Side-chain chemistry at an acidic and hydrophobic site on a thioredoxin domain-containing protein

A surface that mixes exposed hydrocarbon with acidic side chains makes conflicting demands on a binder. The nonpolar groups benefit from being covered, whereas the neighbouring carboxylates are costly to strip of water unless polar partners take its place. Such a site occurs on a thioredoxin domain-containing protein from Betaproteobacteria, approached here with a 72-residue minibinder. All structures and binding effects described are computed predictions, and none has been measured.

Target sequence: MSDMRRAMRRRVLTSIGGLAAATLAPAVCATARAGSPDDRFEAIDLAAPPPPALRRALDPLRGRAVLVNFWATWCEPCRTEMPALVSLDEAEPAIALVTVAVADRMDEVRRFFADHLVDPIVVADPEQVISRAWDVSYLPTTLLLDAAHQPRLRVRGEIDWHTDAVRARIRAFAGRSPAHA

Starting binder sequence: MRRFEDFPLDPADVRRYLEANADRPEFLAYAERFHEYLKQKAKAEPPGPRRDAYLAMKDVVRQVKVAARARR

Predicted structure:
Amino acid sequence: MSDMRRAMRRRVLTSIGGLAAATLAPAVCATARAGSPDDRFEAIDLAAPPPPALRRALDPLRGRAVLVNFWATWCEPCRTEMPALVSLDEAEPAIALVTVAVADRMDEVRRFFADHLVDPIVVADPEQVISRAWDVSYLPTTLLLDAAHQPRLRVRGEIDWHTDAVRARIRAFAGRSPAHA
Amino acid sequence: MRRFEDFPLDPADVRRYLEANADRPEFLAYAERFHEYLKQKAKAEPPGPRRDAYLAMKDVVRQVKVAARARR
């Protein structure tokens, strides 16, 4: 059992217990956000640079907006959304997809890709260095990076990447990104 | 099995054909090759209805292949 799996379980239990003790209002707000695809894109401002392994994957993609998807083969909703993310990447030349396999074995990751006929860029994060540096505590989580690769938006949890609304939001994000590196 | 170039640009036709042939011993290998063919055809197209059709057909091949593998 990886640190991410244990940390997520403890954080969920602690958050449920703590939020129930403190207030019920935050839980209601979180539920409302999970129900709307258009509300799922949270603005963020992360100051930390990408760790070296992620930077190496991002460097060839300068000038393009990037979706960075944090996932694992043991995460069922992560597996469910992966083909749709790959399809979006193929359909939208203005964006690129980078996946980060969190607390996972690369032989399991490669088997999933073969079984599902997908072949995205993947960065290994077995020790959760990348996910921690970019404040990723839930799987799946997708960060939207502008063309300078600054993280600007975050989606926590699974969404339907096939919908016109989501794809229009992604195109709008990519069109606002500076073309320079 | 049908040659890849003989398929019309119609994801529903691809689904019907693949589901009708999913039990053949050669199906999984055929589906892998067809998926790769459609990927290359989509790459060769400019953005537009033809590329969208190839991508949709490719996703149908993936879906049917995954389902067929799960039954074996």

The starting binder engages the target mainly through helix 3. Its Leu55 lies against target Glu90 and Ala91, Arg62 against Pro83 and His116, and Val66 against His116. Binder Lys58 and Arg69 form salt bridges with target Glu90 and Asp115, respectively, while Lys65 and, from helix 2, His35 rest on target Leu117. Each round applies replacements to the baseline, the best design so far, and is judged against it.

In round 1, p.Pro47Leu and p.Lys65Tyr give a design expected to be a much stronger binder. Binder Leu47 reaches target Pro93 from a loop where proline made no lasting contact. Tyr65 takes over the lysine's contact with target Leu117, and its broad, uncharged ring plausibly covers leucine better. Either replacement could account for the gain, and both enter the baseline.

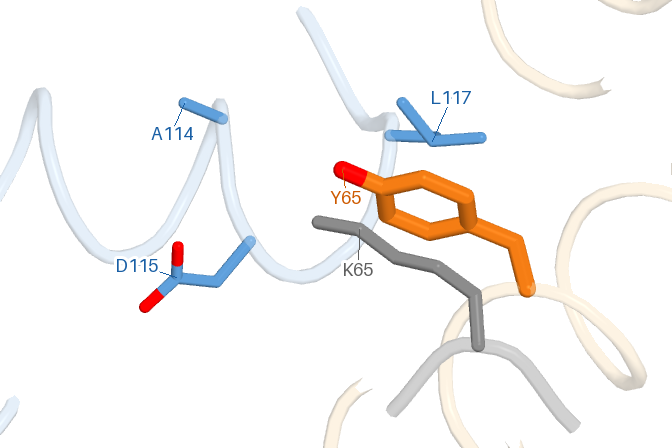
The p.Lys65Tyr replacement, with the old side chain in gray, the new one in orange and target Ala114, Asp115 and Leu117 in blue. These views use one predicted model apiece and draw its polar contacts as dashes; the text counts only contacts that most of the models share.

Round 2 combines p.Arg3Pro, p.Asp13Glu, p.Leu47Asp and p.Gln63Glu, and the result is expected to be a stronger binder. Binder positions 3, 13 and 63 have no persistent target contact before or after, and Asp47 only grazes target Pro93, so the leucine there appears dispensable. Binder Asp59 gains a hydrogen bond to target Ser87 but also approaches the like charge of Glu90. These mixed changes do not clearly explain the improvement. All four replacements are carried forward.

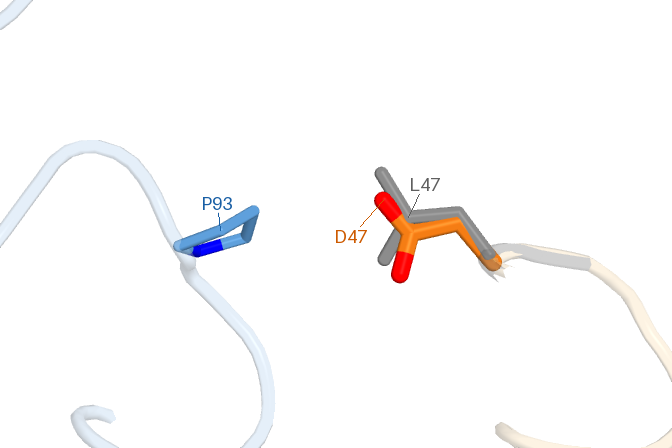
The p.Leu47Asp replacement beside target Pro93.

With p.Leu55Gln, p.Asp59Arg and p.Val66Ile, round 3 is expected to yield a stronger binder. Binder Gln55 still lies against target Glu90 and adds a hydrogen bond to its backbone, as binder Arg51 loses one. Arg59 gives up the aspartate's hydrogen bond but removes the like-charge pairing, settling against target Ser87 and His162. The larger Ile66 reaches target Pro83 as well as His116. Binder Arg62 leaves His116 and gains a hydrogen bond to target Ser87 and a salt bridge with Glu90. Better charge matching and fuller packing probably both contribute, and this design becomes the baseline.

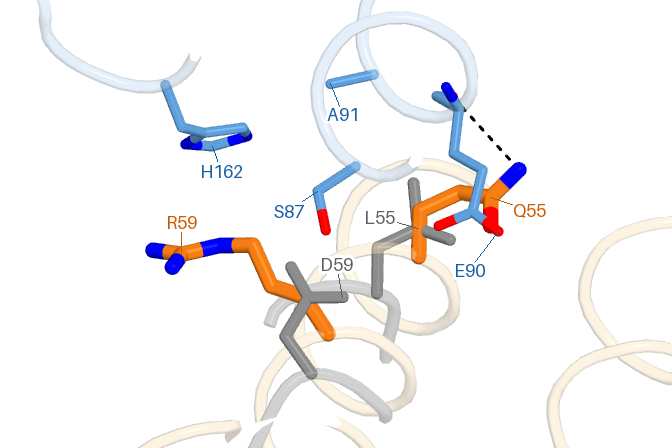
The p.Asp59Arg and p.Leu55Gln replacements with target Ser87, Glu90, Ala91 and His162.

Round 4 introduces p.Glu32Gln, p.Arg62Gln and p.Tyr65Phe, and a much weaker binder is expected. In the baseline, binder Arg62 touches target Pro83 and Val118 while bonding to Ser87, Glu90 and the Leu117 backbone. The shorter, neutral glutamine manages only a hydrogen bond to the target His116 backbone. Binder Gln32 and Phe65 both lie against target Leu117, but His35 and Gln55 lose their backbone hydrogen bonds, and Lys39 switches its salt bridge from target Asp119 to Glu90. Loss of the arginine is the likeliest cause, and the baseline stands.

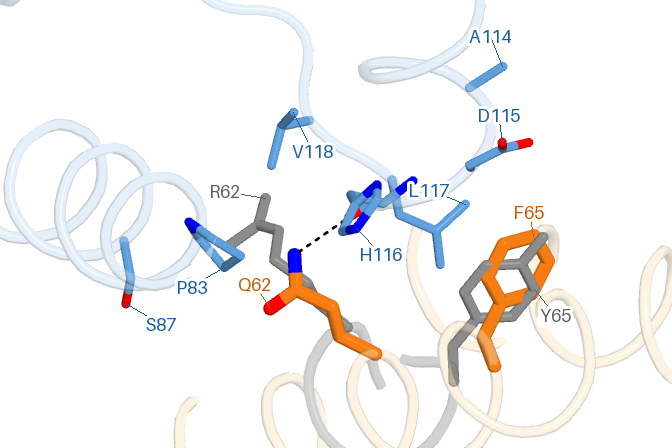
The p.Arg62Gln and p.Tyr65Phe replacements among target Pro83, Ser87, Asp115, His116, Leu117 and Val118.

The round 5 design, carrying p.His35Phe, p.Asp47Ala, p.Arg62Gly and p.Ile66Val, is expected to be a far weaker binder and is discarded. It cannot be placed reliably on the target, so only the former contacts offer clues. Phenylalanine cannot reproduce the side-chain hydrogen bonding of binder His35, which engaged the target Leu117 backbone. Glycine removes the entire Arg62 side chain and tends to destabilize a helix.

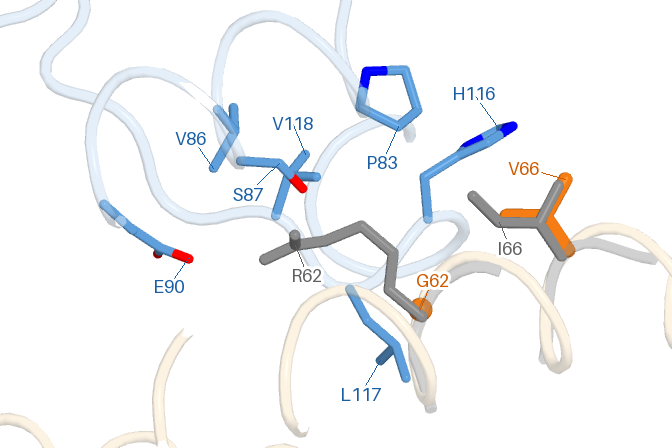
The p.Arg62Gly and p.Ile66Val replacements with target Pro83, Ser87, Glu90, His116, Leu117 and Val118.

A round 6 design with p.Asp47Ala, p.Lys58Arg, p.Tyr65His and p.Arg69Val is expected to be a weaker binder. Binder Arg58 preserves the salt bridge with target Glu90, and His65 keeps touching Leu117 while adding a hydrogen bond to the Asp115 backbone. However, binder Val69 merely brushes Asp115 where arginine paired with its charge, Ala47 drifts from Pro93, and Lys39 parts from Asp119. The lost salt bridges may outweigh the gains, and the baseline is unchanged.

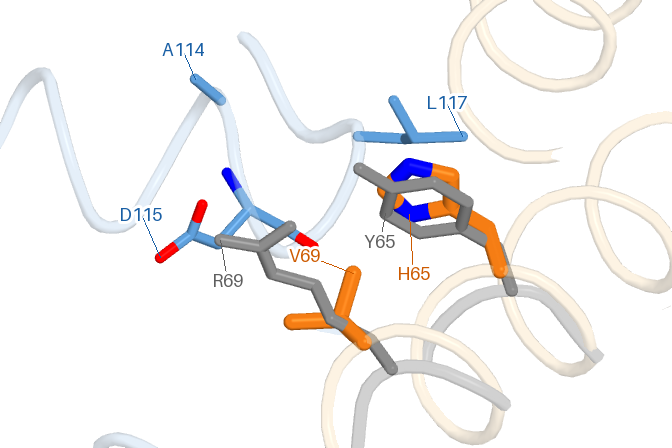
The p.Tyr65His and p.Arg69Val replacements near target Ala114, Asp115 and Leu117.

Round 7 brings p.His35Tyr, p.Gln55Glu, p.Val61Leu and p.Ile66Leu, and is expected to give a comparable binder. Binder Tyr35 retains the hydrogen bond to the target Leu117 backbone and extends to Val118. Leu61 meets Leu117 more fully than valine did, and Leu66 keeps the isoleucine's partners. Binder Glu55 loses its backbone hydrogen bond and puts negative charge beside target Glu90, although Arg59 now bonds to that backbone. Added packing may offset the repulsion, but the variant is not adopted.

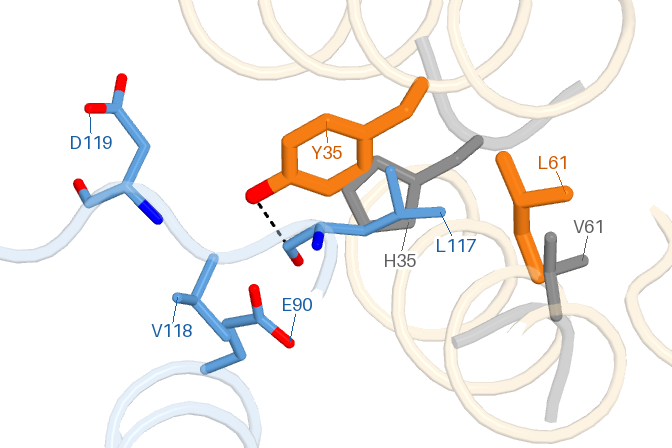
The p.His35Tyr and p.Val61Leu replacements with target Glu90, Leu117, Val118 and Asp119.

In round 8, p.Lys39Met and p.Arg69Trp produce what is expected to be a much weaker binder, and neither is kept. No dependable bound arrangement emerges. Binder Lys39 and Arg69 formed salt bridges with target Asp119 and Asp115, respectively, which neutral side chains cannot do. The result suggests that these acids need charged partners, without showing which matters more.

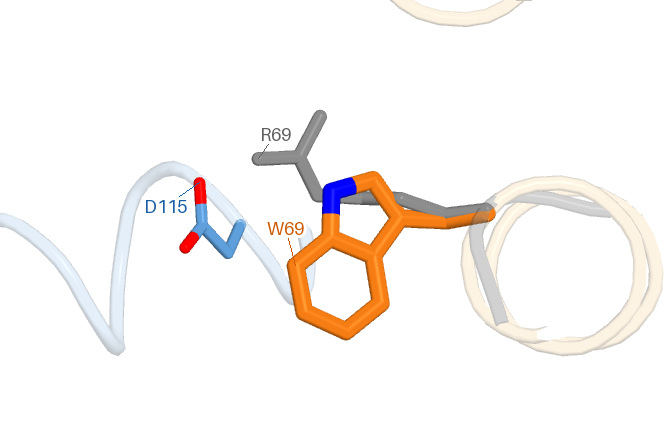
The p.Arg69Trp replacement beside target Asp115, with the variant laid onto the baseline's pose.

Round 9 tests p.His35Ile, p.Asp47Ile and p.Arg62Lys; the expectation is a far weaker binder. Its position on the target is uncertain, and it is set aside. The side chain of binder Ile35 cannot hydrogen bond to the target Leu117 backbone. Lys62 conserves the charge but lacks the flat guanidinium group that lets arginine bond in several directions. Charge alone may therefore be insufficient at position 62, though the other replacements confound that reading.

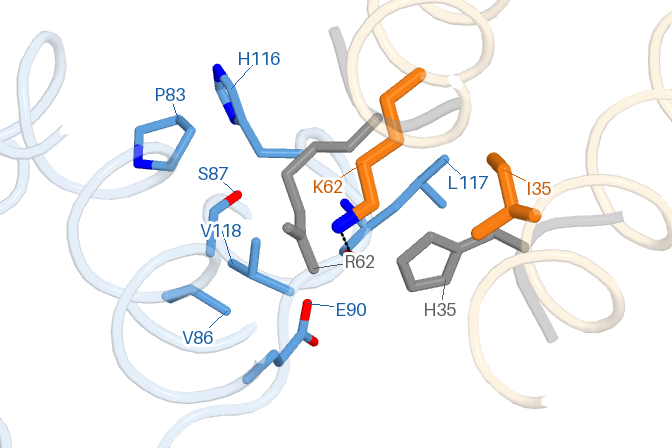
The p.Arg62Lys and p.His35Ile replacements with target Pro83, Ser87, Glu90, Leu117 and Val118.

After p.Ala31Trp, p.Arg51Lys, p.Arg62Ala and p.Ile66Thr in round 10, the design is expected to be a much weaker binder. It has no trustworthy placement and is dropped. Binder Ala62 cannot supply the arginine's polar bonds, Thr66 offers less hydrocarbon to target Pro83 and His116, and Trp31 might crowd target Leu117, which alanine scarcely reached.

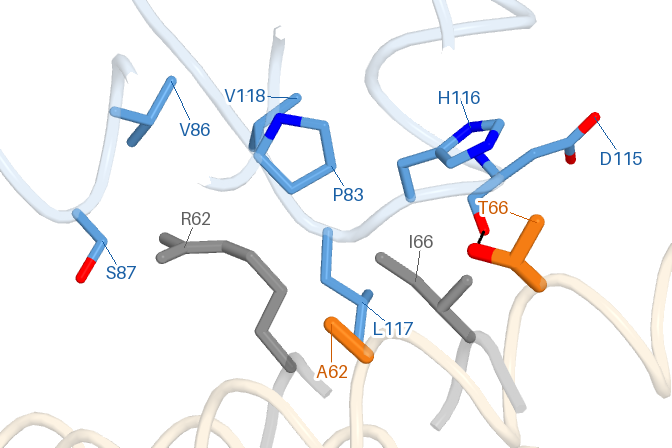
The p.Arg62Ala and p.Ile66Thr replacements with target Pro83, Ser87, His116, Leu117 and Val118.

Round 11 pairs p.Ala31Gln with p.Glu32Asp, giving a design expected to be a weaker binder. Both binder positions only skim target Leu117 before and after, so the contacts do not explain the decline. Aspartate's poorer helix propensity is one possibility. The baseline is retained.

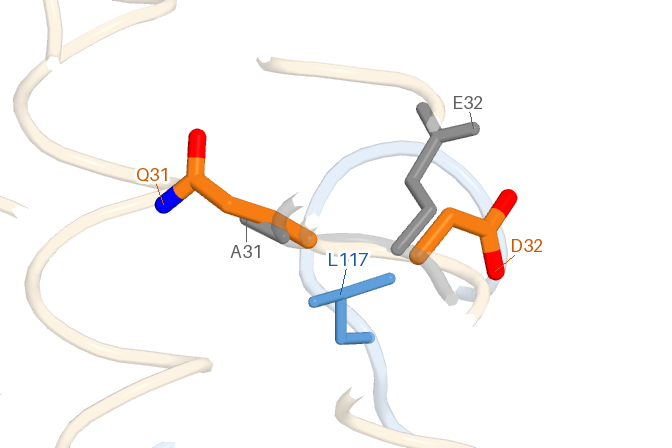
The p.Ala31Gln and p.Glu32Asp replacements near target Leu117.

For round 12, p.Val61Ala and p.Ile66Tyr are expected to make a far weaker binder. The bound geometry is unresolved, and both are rejected. Binder Val61 had little contact with target Leu117 to lose, although it may support the fold. Tyrosine may be too bulky for the space that binder Ile66 fills against target Pro83 and His116.

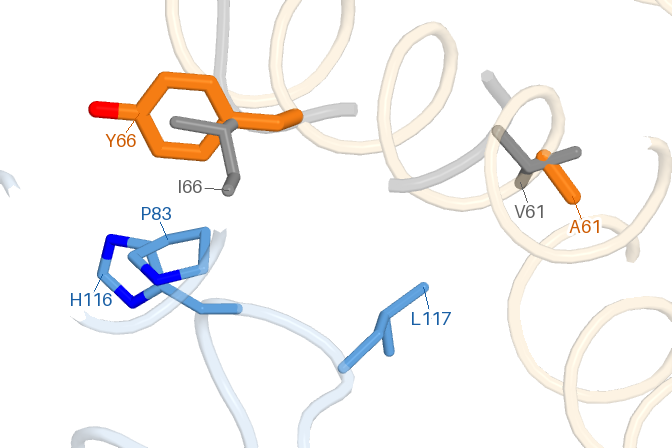
The p.Ile66Tyr and p.Val61Ala replacements with target Pro83, His116 and Leu117.

Round 13 applies p.His35Tyr, p.Glu36Asp, p.Gln55Leu and p.Ile66Val, and this variant is expected to be a much weaker binder. Binder Tyr35 maintains the histidine's contacts, and position 36 stays clear of the target. Leu55 loses the backbone hydrogen bond and most contact with target Glu90, while Val66 withdraws from Pro83 and hardly meets His116. Undoing these two round 3 replacements probably contributes, though the contacts may not explain so large a decline. Nothing is carried forward.

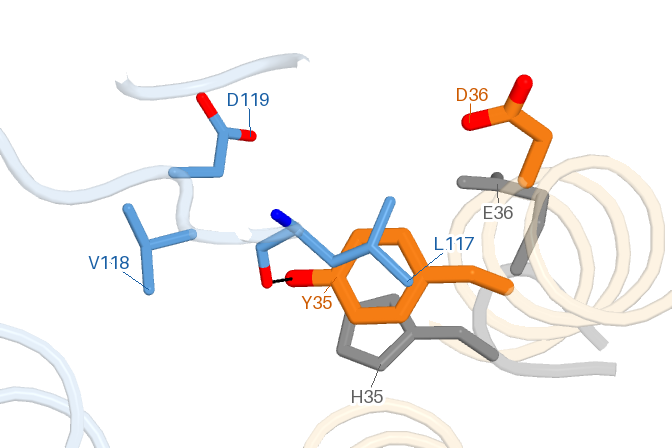
The p.His35Tyr and p.Glu36Asp replacements near target Leu117, Val118 and Asp119.

From p.Gln55Arg, p.Lys58Tyr, p.Val60Glu and p.Tyr65Trp in round 14, a far weaker binder is expected. Binder Arg55 keeps the hydrogen bond to the target Glu90 backbone, but Tyr58 forfeits the salt bridge. Glu60 makes no lasting contact, and Trp65 spreads across target Asp115 and Leu117. Binder His35 also loses its backbone hydrogen bond, and Arg62 leaves target Pro83. The lost charge pair and the larger ring are both plausible causes, and the baseline holds.

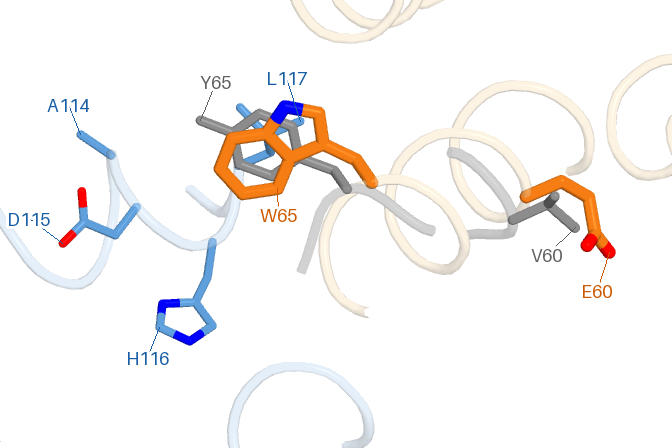
The p.Tyr65Trp and p.Val60Glu replacements with target Ala114, Asp115, His116 and Leu117.

Round 15 joins p.Arg16Ala, p.Glu19Arg, p.Gln55Glu and p.Ile66Leu in a design expected to be a much weaker binder, which is not retained. Binder Leu66 preserves its packing, whereas Glu55 trades its bond to target Glu90 for a like-charge approach. Both appeared in round 7 without net cost, so they are not a sufficient explanation. Either the added packing compensated there, or the helix 1 replacements, which do not touch the target, do indirect harm here.

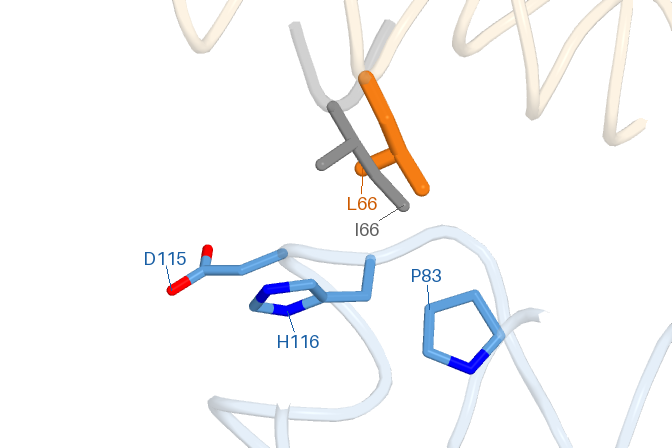
The p.Ile66Leu replacement with target Pro83, Asp115 and His116.

In round 16, the design with p.Glu32Gln, p.Asp47Pro and p.Arg59Phe is expected to be a far weaker binder. Binder Gln32 remains marginal, and Pro47 loses the faint contact with target Pro93. Phe59 stays against target Ser87 but exchanges His162 for Glu90 and Ala91, while binder Gln55 and Lys58 cease to lie closely against Glu90. A nonpolar ring may displace better partners from this acid. The variant is discarded.

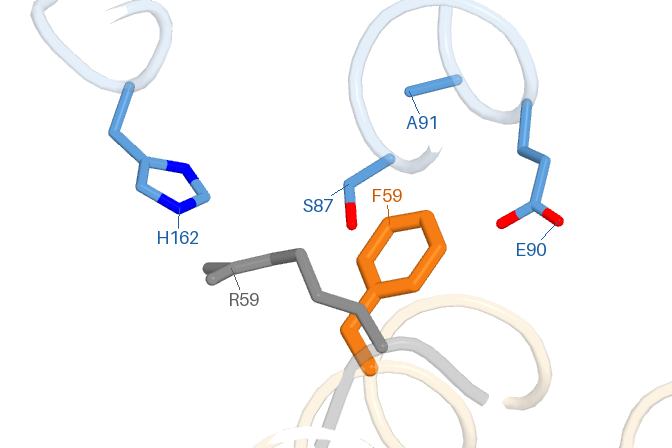
The p.Arg59Phe replacement with target Ser87, Glu90, Ala91 and His162.

The best design overall is therefore that of round 3. It is expected to be a much stronger binder than the starting design, and its interface is predicted with confidence.

Final binder sequence: MRPFEDFPLDPAEVRRYLEANADRPEFLAYAERFHEYLKQKAKAEPDGPRRDAYQAMKRVVREVYIAARARR

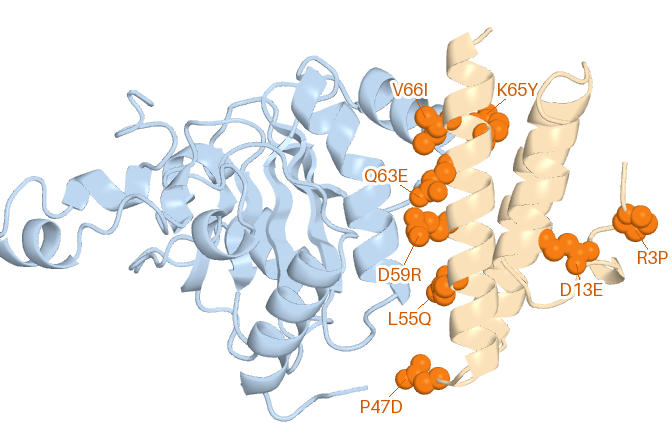
The whole final complex, with the target in pale blue, the binder in pale orange and side chains that differ from the start as orange spheres.

The predictions favor a binder that covers the target's nonpolar groups while pairing its acids, although no replacement was tested alone. Binder Arg62 appears central, linking target Ser87, Glu90 and the Leu117 backbone, and every design lacking it is expected to be much weaker. Around target Glu90, the preferred arrangement has a neutral hydrogen-bond donor at binder position 55 and positive side chains at 58 and 59. Binder Lys39 and Arg69 supply the charges for target Asp119 and Asp115. Target Leu117 is best served by tyrosine at binder position 65 and a hydrogen-bonding ring, histidine or perhaps tyrosine, at 35, while target Pro83 and His116 suit isoleucine or perhaps leucine at binder position 66. The predictions argue against removing the salt bridges, adding acids or nonpolar rings beside target Glu90, and using a much smaller or larger side chain at binder position 66.